A minibinder against mycothiol acetyltransferase

The target is the N-acetyltransferase domain of mycothiol acetyltransferase from Kocuria rhizophila.

Target sequence: VRIRPFEVGRDEQAWLHVNSRAFAQHPEQGRITLGDLQEREGQSWFDPRGFLLAVSEQDPDRVLGFHWTKVHPGSGDSPALGEVYAVGVDPEQQGSGLGRALTAAGINHLAQEGLCEVMLYVDADNSAAMALYESLGFERWHVDVMYRS

Starting binder: QALAKYYDDLTPEERAKLRAAMKKMIKEIAKERAENDAPFFGQAAGSGRPKVYFIVELKNFRLSALGANVDSQ

The predicted pose of the binder on its target:
Amino acid sequence: VRIRPFEVGRDEQAWLHVNSRAFAQHPEQGRITLGDLQEREGQSWFDPRGFLLAVSEQDPDRVLGFHWTKVHPGSGDSPALGEVYAVGVDPEQQGSGLGRALTAAGINHLAQEGLCEVMLYVDADNSAAMALYESLGFERWHVDVMYRS
Amino acid sequence: QALAKYYDDLTPEERAKLRAAMKKMIKEIAKERAENDAPFFGQAAGSGRPKVYFIVELKNFRLSALGANVDSQ
Repeated sequence: VRIRPFEVGRDEQAWLHVNSRAFAQHPEQGRITLGDLQEREGQSWFDPRGFLLAVSEQDPDRVLGFHWTKVHPGSGDSPALGEVYAVGVDPEQQGSGLGRALTAAGINHLAQEGLCEVMLYVDADNSAAMALYESLGFERWHVDVMYRS
Repeated sequence: QALAKYYDDLTPEERAKLRAAMKKMIKEIAKERAENDAPFFGQAAGSGRPKVYFIVELKNFRLSALGANVDSQ
């Protein structure tokens, strides 16, 4: 497995495929379209150097997993803040340690950008992800958020 | 890495002020995502599903630097 940046004009379909597989049980994330992806590619924060793909060594166009990072620019009194924007792994790669490797690679990218802190959020019932992030040194941060249905 | 060491130079008061600013920013991000039925935001953001937010100061990130080798070529 090799990790490389996402390339606009090259990797869209492979990413859509692995994302739909990784999030097959999630009706929103797993149903992202090419148009949704391209909308994000046009955002000012989009930086392919922080959109990491794990690809097959035998086929560098075959995406096995990804870690998409985001940088929130600082404003006023707030410094810039990194985010683990999305991490997904093809189900056939489950248990291989790829999710941990991708998480670490994206965090390292954010550190190399000079950020001091990184945030993320997960569904409260995703105990595996919470255990992983706690093992990496993340601390829970209680935020009062109104949910809509 | 020089910016990551910046946190260690802060007084307790300066650190508390910075963390309060970060908490406010995270709360604004969380509110924006909860109010938008956007097709996706990373960690499966969706309306009505409870979320747990996490933060790490990068100086406290617990993965070996040797294991974080990324080949971006």

All structures and shifts in binding described here are computed predictions, not measurements.

The first variant is A2L/A45P/I55V. Neither alanine has a steady partner, while I55, on the binder's strand, lies against target E117 and W141. The predicted hold is about as tight as before, so the starting design remains the running best. L2 reaches target P79 and C116, P45 meets target F23 and H26, and V55 keeps the isoleucine's partners. Losses elsewhere, including binder R19's salt bridge to target E117, may offset the gains.

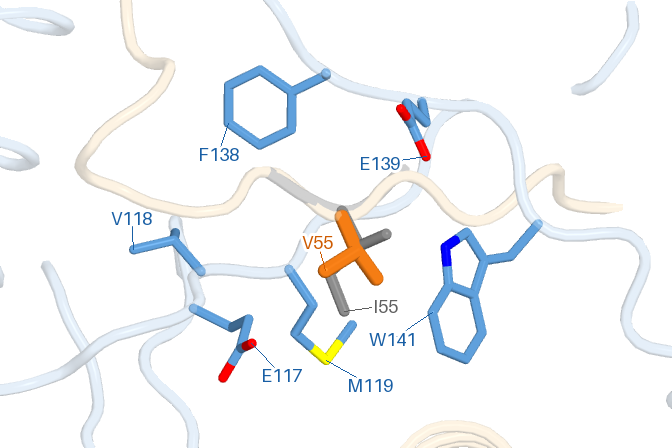
I55V near target E117 and W141, with the old side chain gray, the new one orange and target residues blue. These views use one predicted model apiece and draw its polar contacts as dashes; the text counts only contacts that most of the models share.

A2L/E57D pairs the same leucine with a shorter acid at the strand's end, where E57 rests against the like-charged target E117. Benchmarked against the running best, the variant ranks lower for predicted binding. Its placement is too uncertain for contacts to explain why.

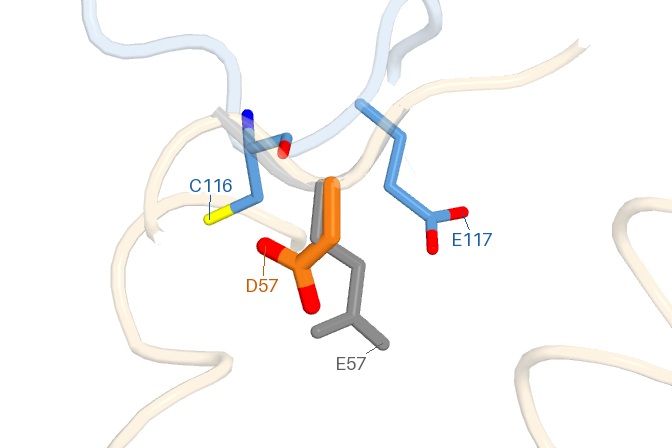
E57D with target C116 and E117.

G42P stiffens a binder loop at a glycine that grazes target Q29. In predicted binding, the contest with the running best is a tie. No reliable pose emerges, leaving the proline's contacts unknown.

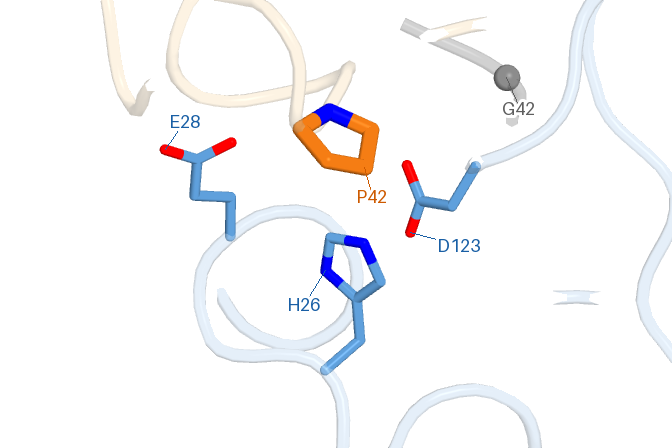
G42P with target H26, E28 and D123, the old binder overlaid on the new pose.

Q43G/R49K/I55V repeats the valine and alters the loop, where Q43 lies on target Y121 and R49 forms salt bridges with target D123 and D125. The expected hold is neither tighter nor looser. This complex is also too uncertain to interpret.

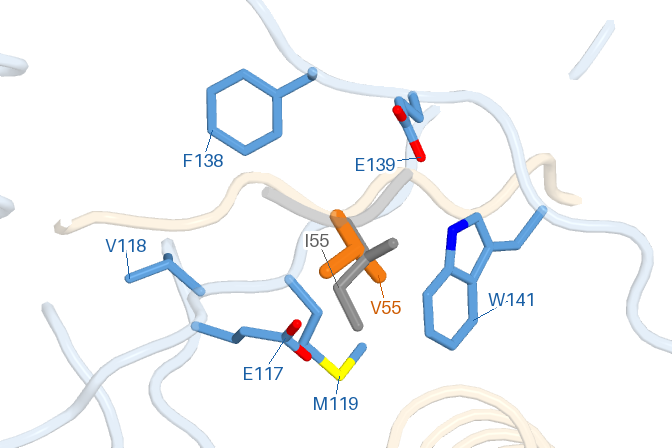
I55V with target E117, E139 and W141.

R49K/I55V/S72L combines the same lysine and valine with a leucine near the C-terminus, where S72 has no lasting contact. The variant ranks about level with the running best for predicted binding. The pose shifts: L72 meets target V1, L98 and A101, while binder F40 leaves target I32, W68 and Y85. One hydrophobic patch appears to be traded for another.

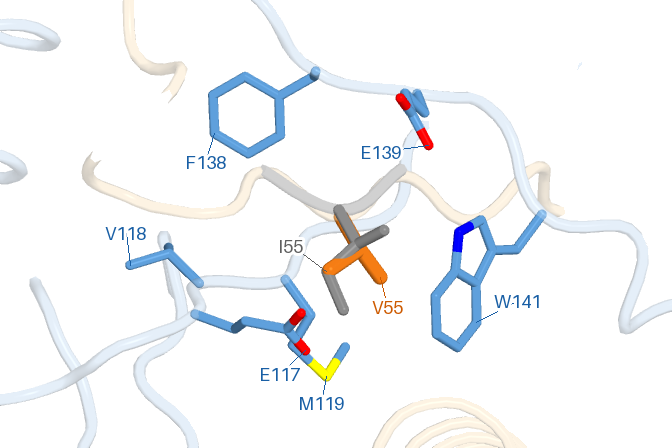
I55V beside target E117, M119 and W141.

A45P/I55V/S64N changes two loop residues without steady partners, along with the isoleucine on target E117 and W141. A slight predicted advantage goes to the variant, which becomes the running best. V55 adds target M119, N64 brushes target R100, and P45 has no regular contact. Only S64N is new, but it is never tested alone, and the contacts offer no clear cause.

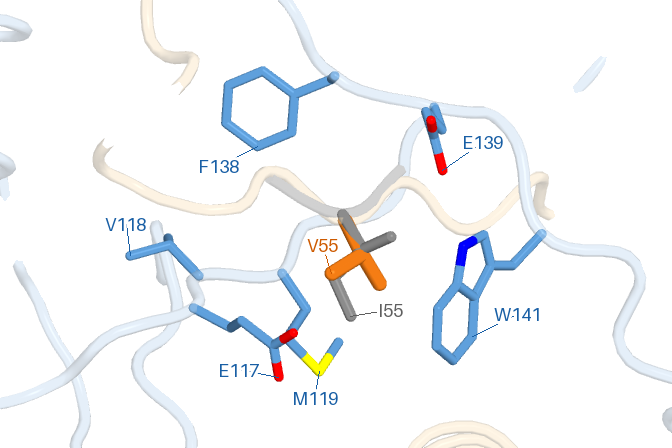
I55V among target E117, M119, E139 and W141.

Y7W/R49K/Y53A spans the binder's first helix, loop and strand. Y7 only skims target E117, R49 pairs with target D123, and Y53 covers target M119, Y121 and V143. The modelled hold is tighter, and all three changes are carried forward. W7 hydrogen-bonds to target E117, K49 pairs with target D125, and A53 retains the backbone bond to target W141. Binder I26 now reaches target Y121, so removing the ring at 53 may let the second helix settle closer, though the tryptophan could matter as much.

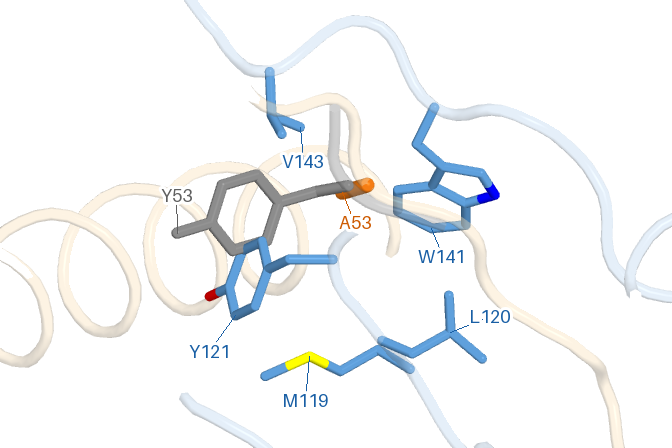
Y53A with target M119, Y121, W141 and V143.

G42P/K51V replaces a glycine in faint contact with target H26 and a strand lysine that lies on target Y121 and pairs with target D123. The variant ranks higher for predicted binding and takes over as the running best. P42 nestles against target F23, H26 and Q29, and V51 against target Y121, V122 and V145. Added nonpolar contact plausibly outweighs the lost salt bridge. G42P alone ties in the starting design, so the gain may come from position 51 or depend on the combined setting.

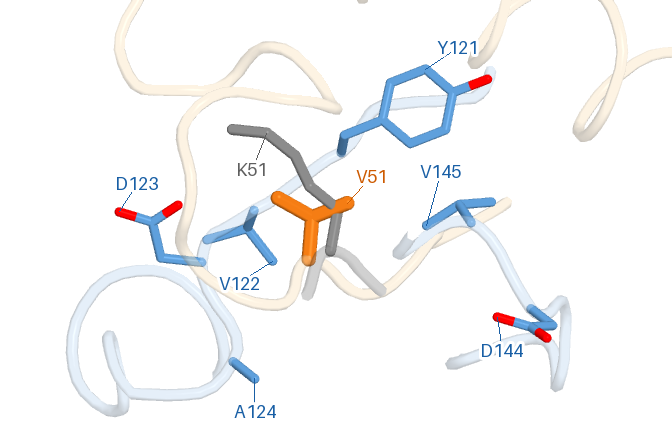
K51V with target Y121, V122, D123 and V145.

Q43G removes a loop side chain that now only brushes target V87 and Y121. Against the running best, computed binding is a tie. G43 sits loosely by target D123 and Y147, and the glutamine seems to contribute little at this stage.

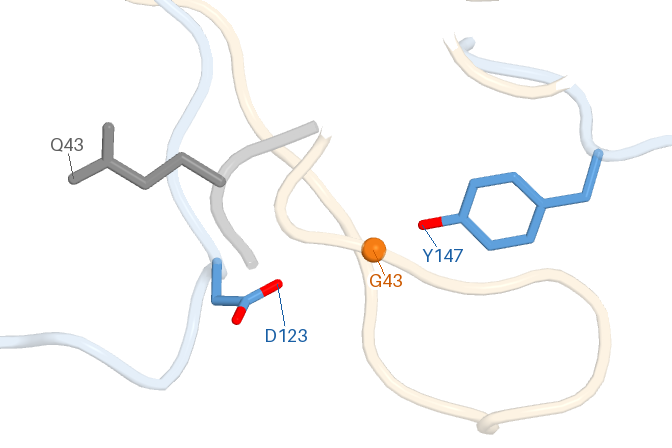
Q43G with target D123 and Y147, the old binder overlaid on the new pose.

V55H/F61L alters the valine on target E117 and W141 and a loop phenylalanine lodged against the target's helical residues A104, I107 and L136. The predicted effect is a looser hold. H55 gains a hydrogen bond to target E117, but L61 keeps only target L136. An underfilled hydrophobic patch is a likely cause, although the bulkier, more polar histidine may also carry a cost.

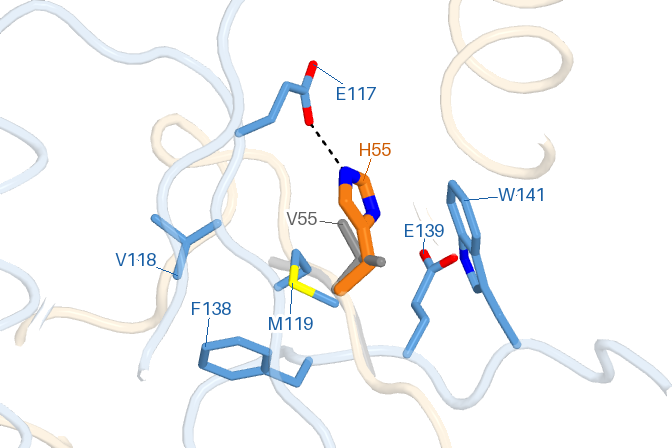
V55H with target E117, E139 and W141.

K5R/V51P changes a helix lysine at the fringe of target C116 and the valine on target Y121, V122 and V145. Set beside the running best, the variant ranks about equally for predicted binding. R5 stays peripheral, and P51 retains only target V145, suggesting that the valine's wider contacts are not essential.

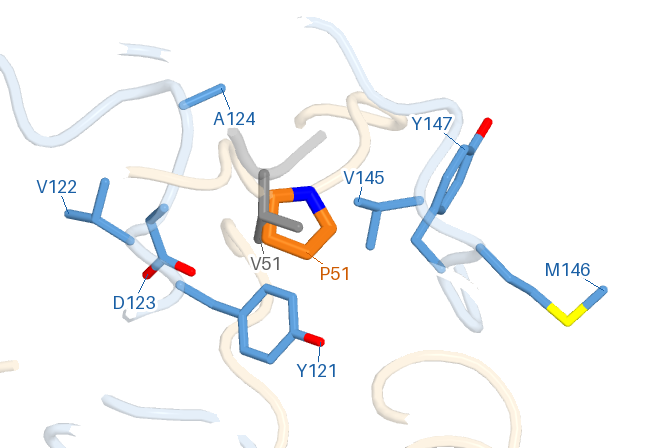
V51P with target Y121, V122 and V145.

In R33F/F40E/L58I, the outgoing helix arginine pairs with target E83 and hydrogen-bonds to the backbone of target Y85. F40 rests on target I32 and D36, and L58, just past the strand, sits among target A111, L115, C116 and V118. The predicted advantage goes to the running best by a wide margin. The variant cannot be placed with confidence, but losing the salt bridge and bringing an acid near target D36 are both plausible penalties.

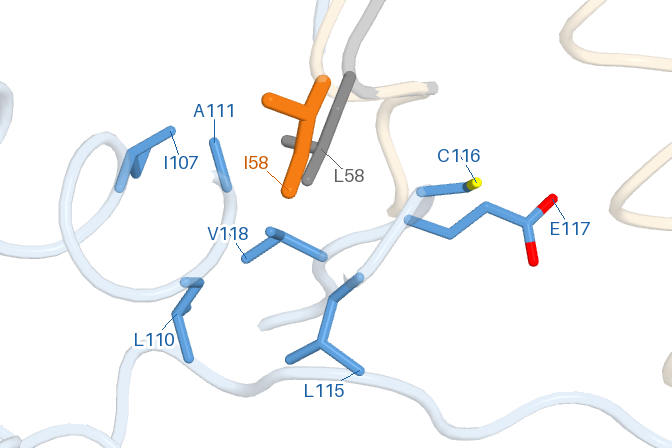
L58I with target A111, L115, C116 and V118.

R33E/F54R reverses the charge facing target E83 and replaces a strand phenylalanine surrounded by target residues including L120, V122, M130 and F138. The computed hold is looser. E33 pairs with target K70 but lies close to target E83, while R54 pairs with target E134 but approaches target R140. Each new salt bridge thus comes with a likely repulsion, and a charge probably suits the largely nonpolar site at 54 poorly.

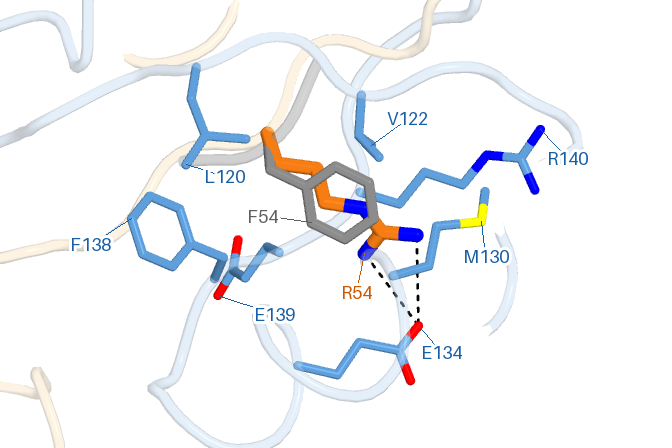
F54R with target L120, M130, E134, F138 and R140.

Q43G/P45A/L58I trims two loop residues near target Y121 and reshapes the leucine among target A111, L115, C116 and V118. For predicted binding, the variant ranks on a par with the running best, which stands. I58 keeps the leucine's partners and A45 meets target R148, while G43 makes only glancing contact. Binder R33 loses its bond to target Y85, so small gains and losses may cancel.

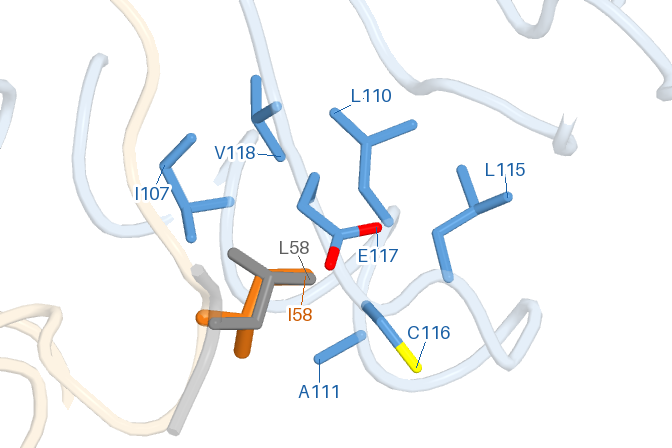
L58I beside target A111, L115 and V118.

L58I alone isolates the change at that leucine, which also shares a backbone bond with target C116. The variant has a slight edge in predicted binding and becomes the running best. I58 preserves the old contacts and adds target L110, while binder F61 gains target F138. The different branching may fit a little better, a benefit small enough to be masked in the earlier combinations.

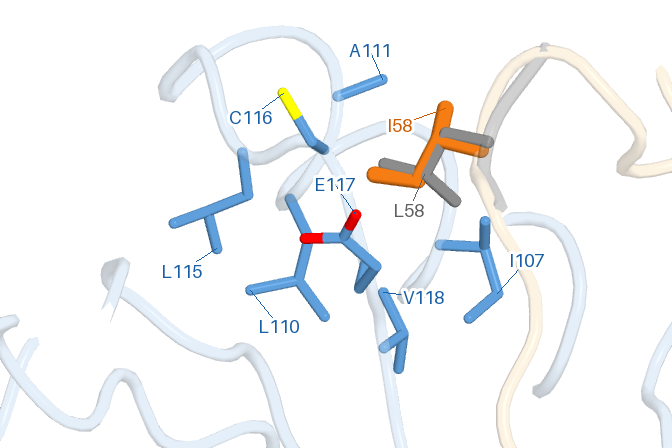
L58I with target L110, A111, L115, C116 and V118.

The best design overall carries Y7W/G42P/A45P/R49K/K51V/Y53A/I55V/L58I/S64N. It ranks far above the start for predicted binding, with moderate confidence in its modelled interface.

Final binder: QALAKYWDDLTPEERAKLRAAMKKMIKEIAKERAENDAPFFPQAPGSGKPVVAFVVEIKNFRLNALGANVDSQ

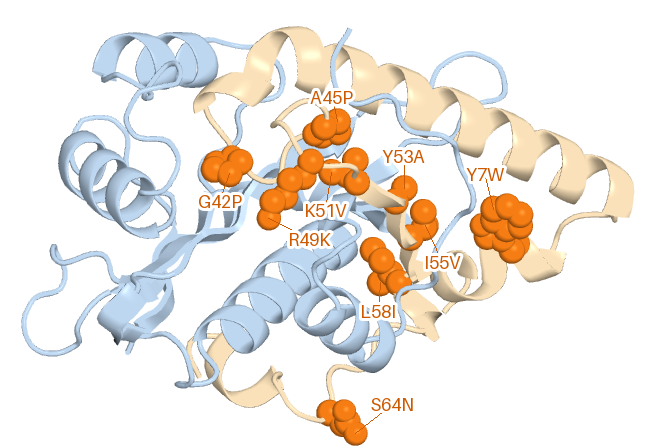
The final complex, with the target pale blue, the binder pale orange and side chains that differ from the start as orange spheres.

The predictions favor a binder whose residues 50 to 58 form backbone hydrogen bonds with the target's C116 to A124 stretch on one side and its E139 and W141 on the other. Nonpolar side chains suit this core: phenylalanine at binder positions 54 and 61, valine or isoleucine at 55, and, narrowly, isoleucine over leucine at 58. Around it, the favored designs keep binder R33 opposite target E83, phenylalanine at 40, and a positive charge at 49 near target D123 and D125. Tryptophan at 7, proline at 42 and compact nonpolar residues at 51 and 53 accompany the clearest gains, though only in combination.

The changes to avoid, likewise inferred from grouped variants, are charges at binder positions 40 or 54, loss of the arginine at 33, histidine at 55 with leucine at 61, and aspartate at 57 with leucine at 2. A new salt bridge or hydrogen bond is no guarantee of better predicted binding when it comes with a nearby like charge or lost hydrophobic contact.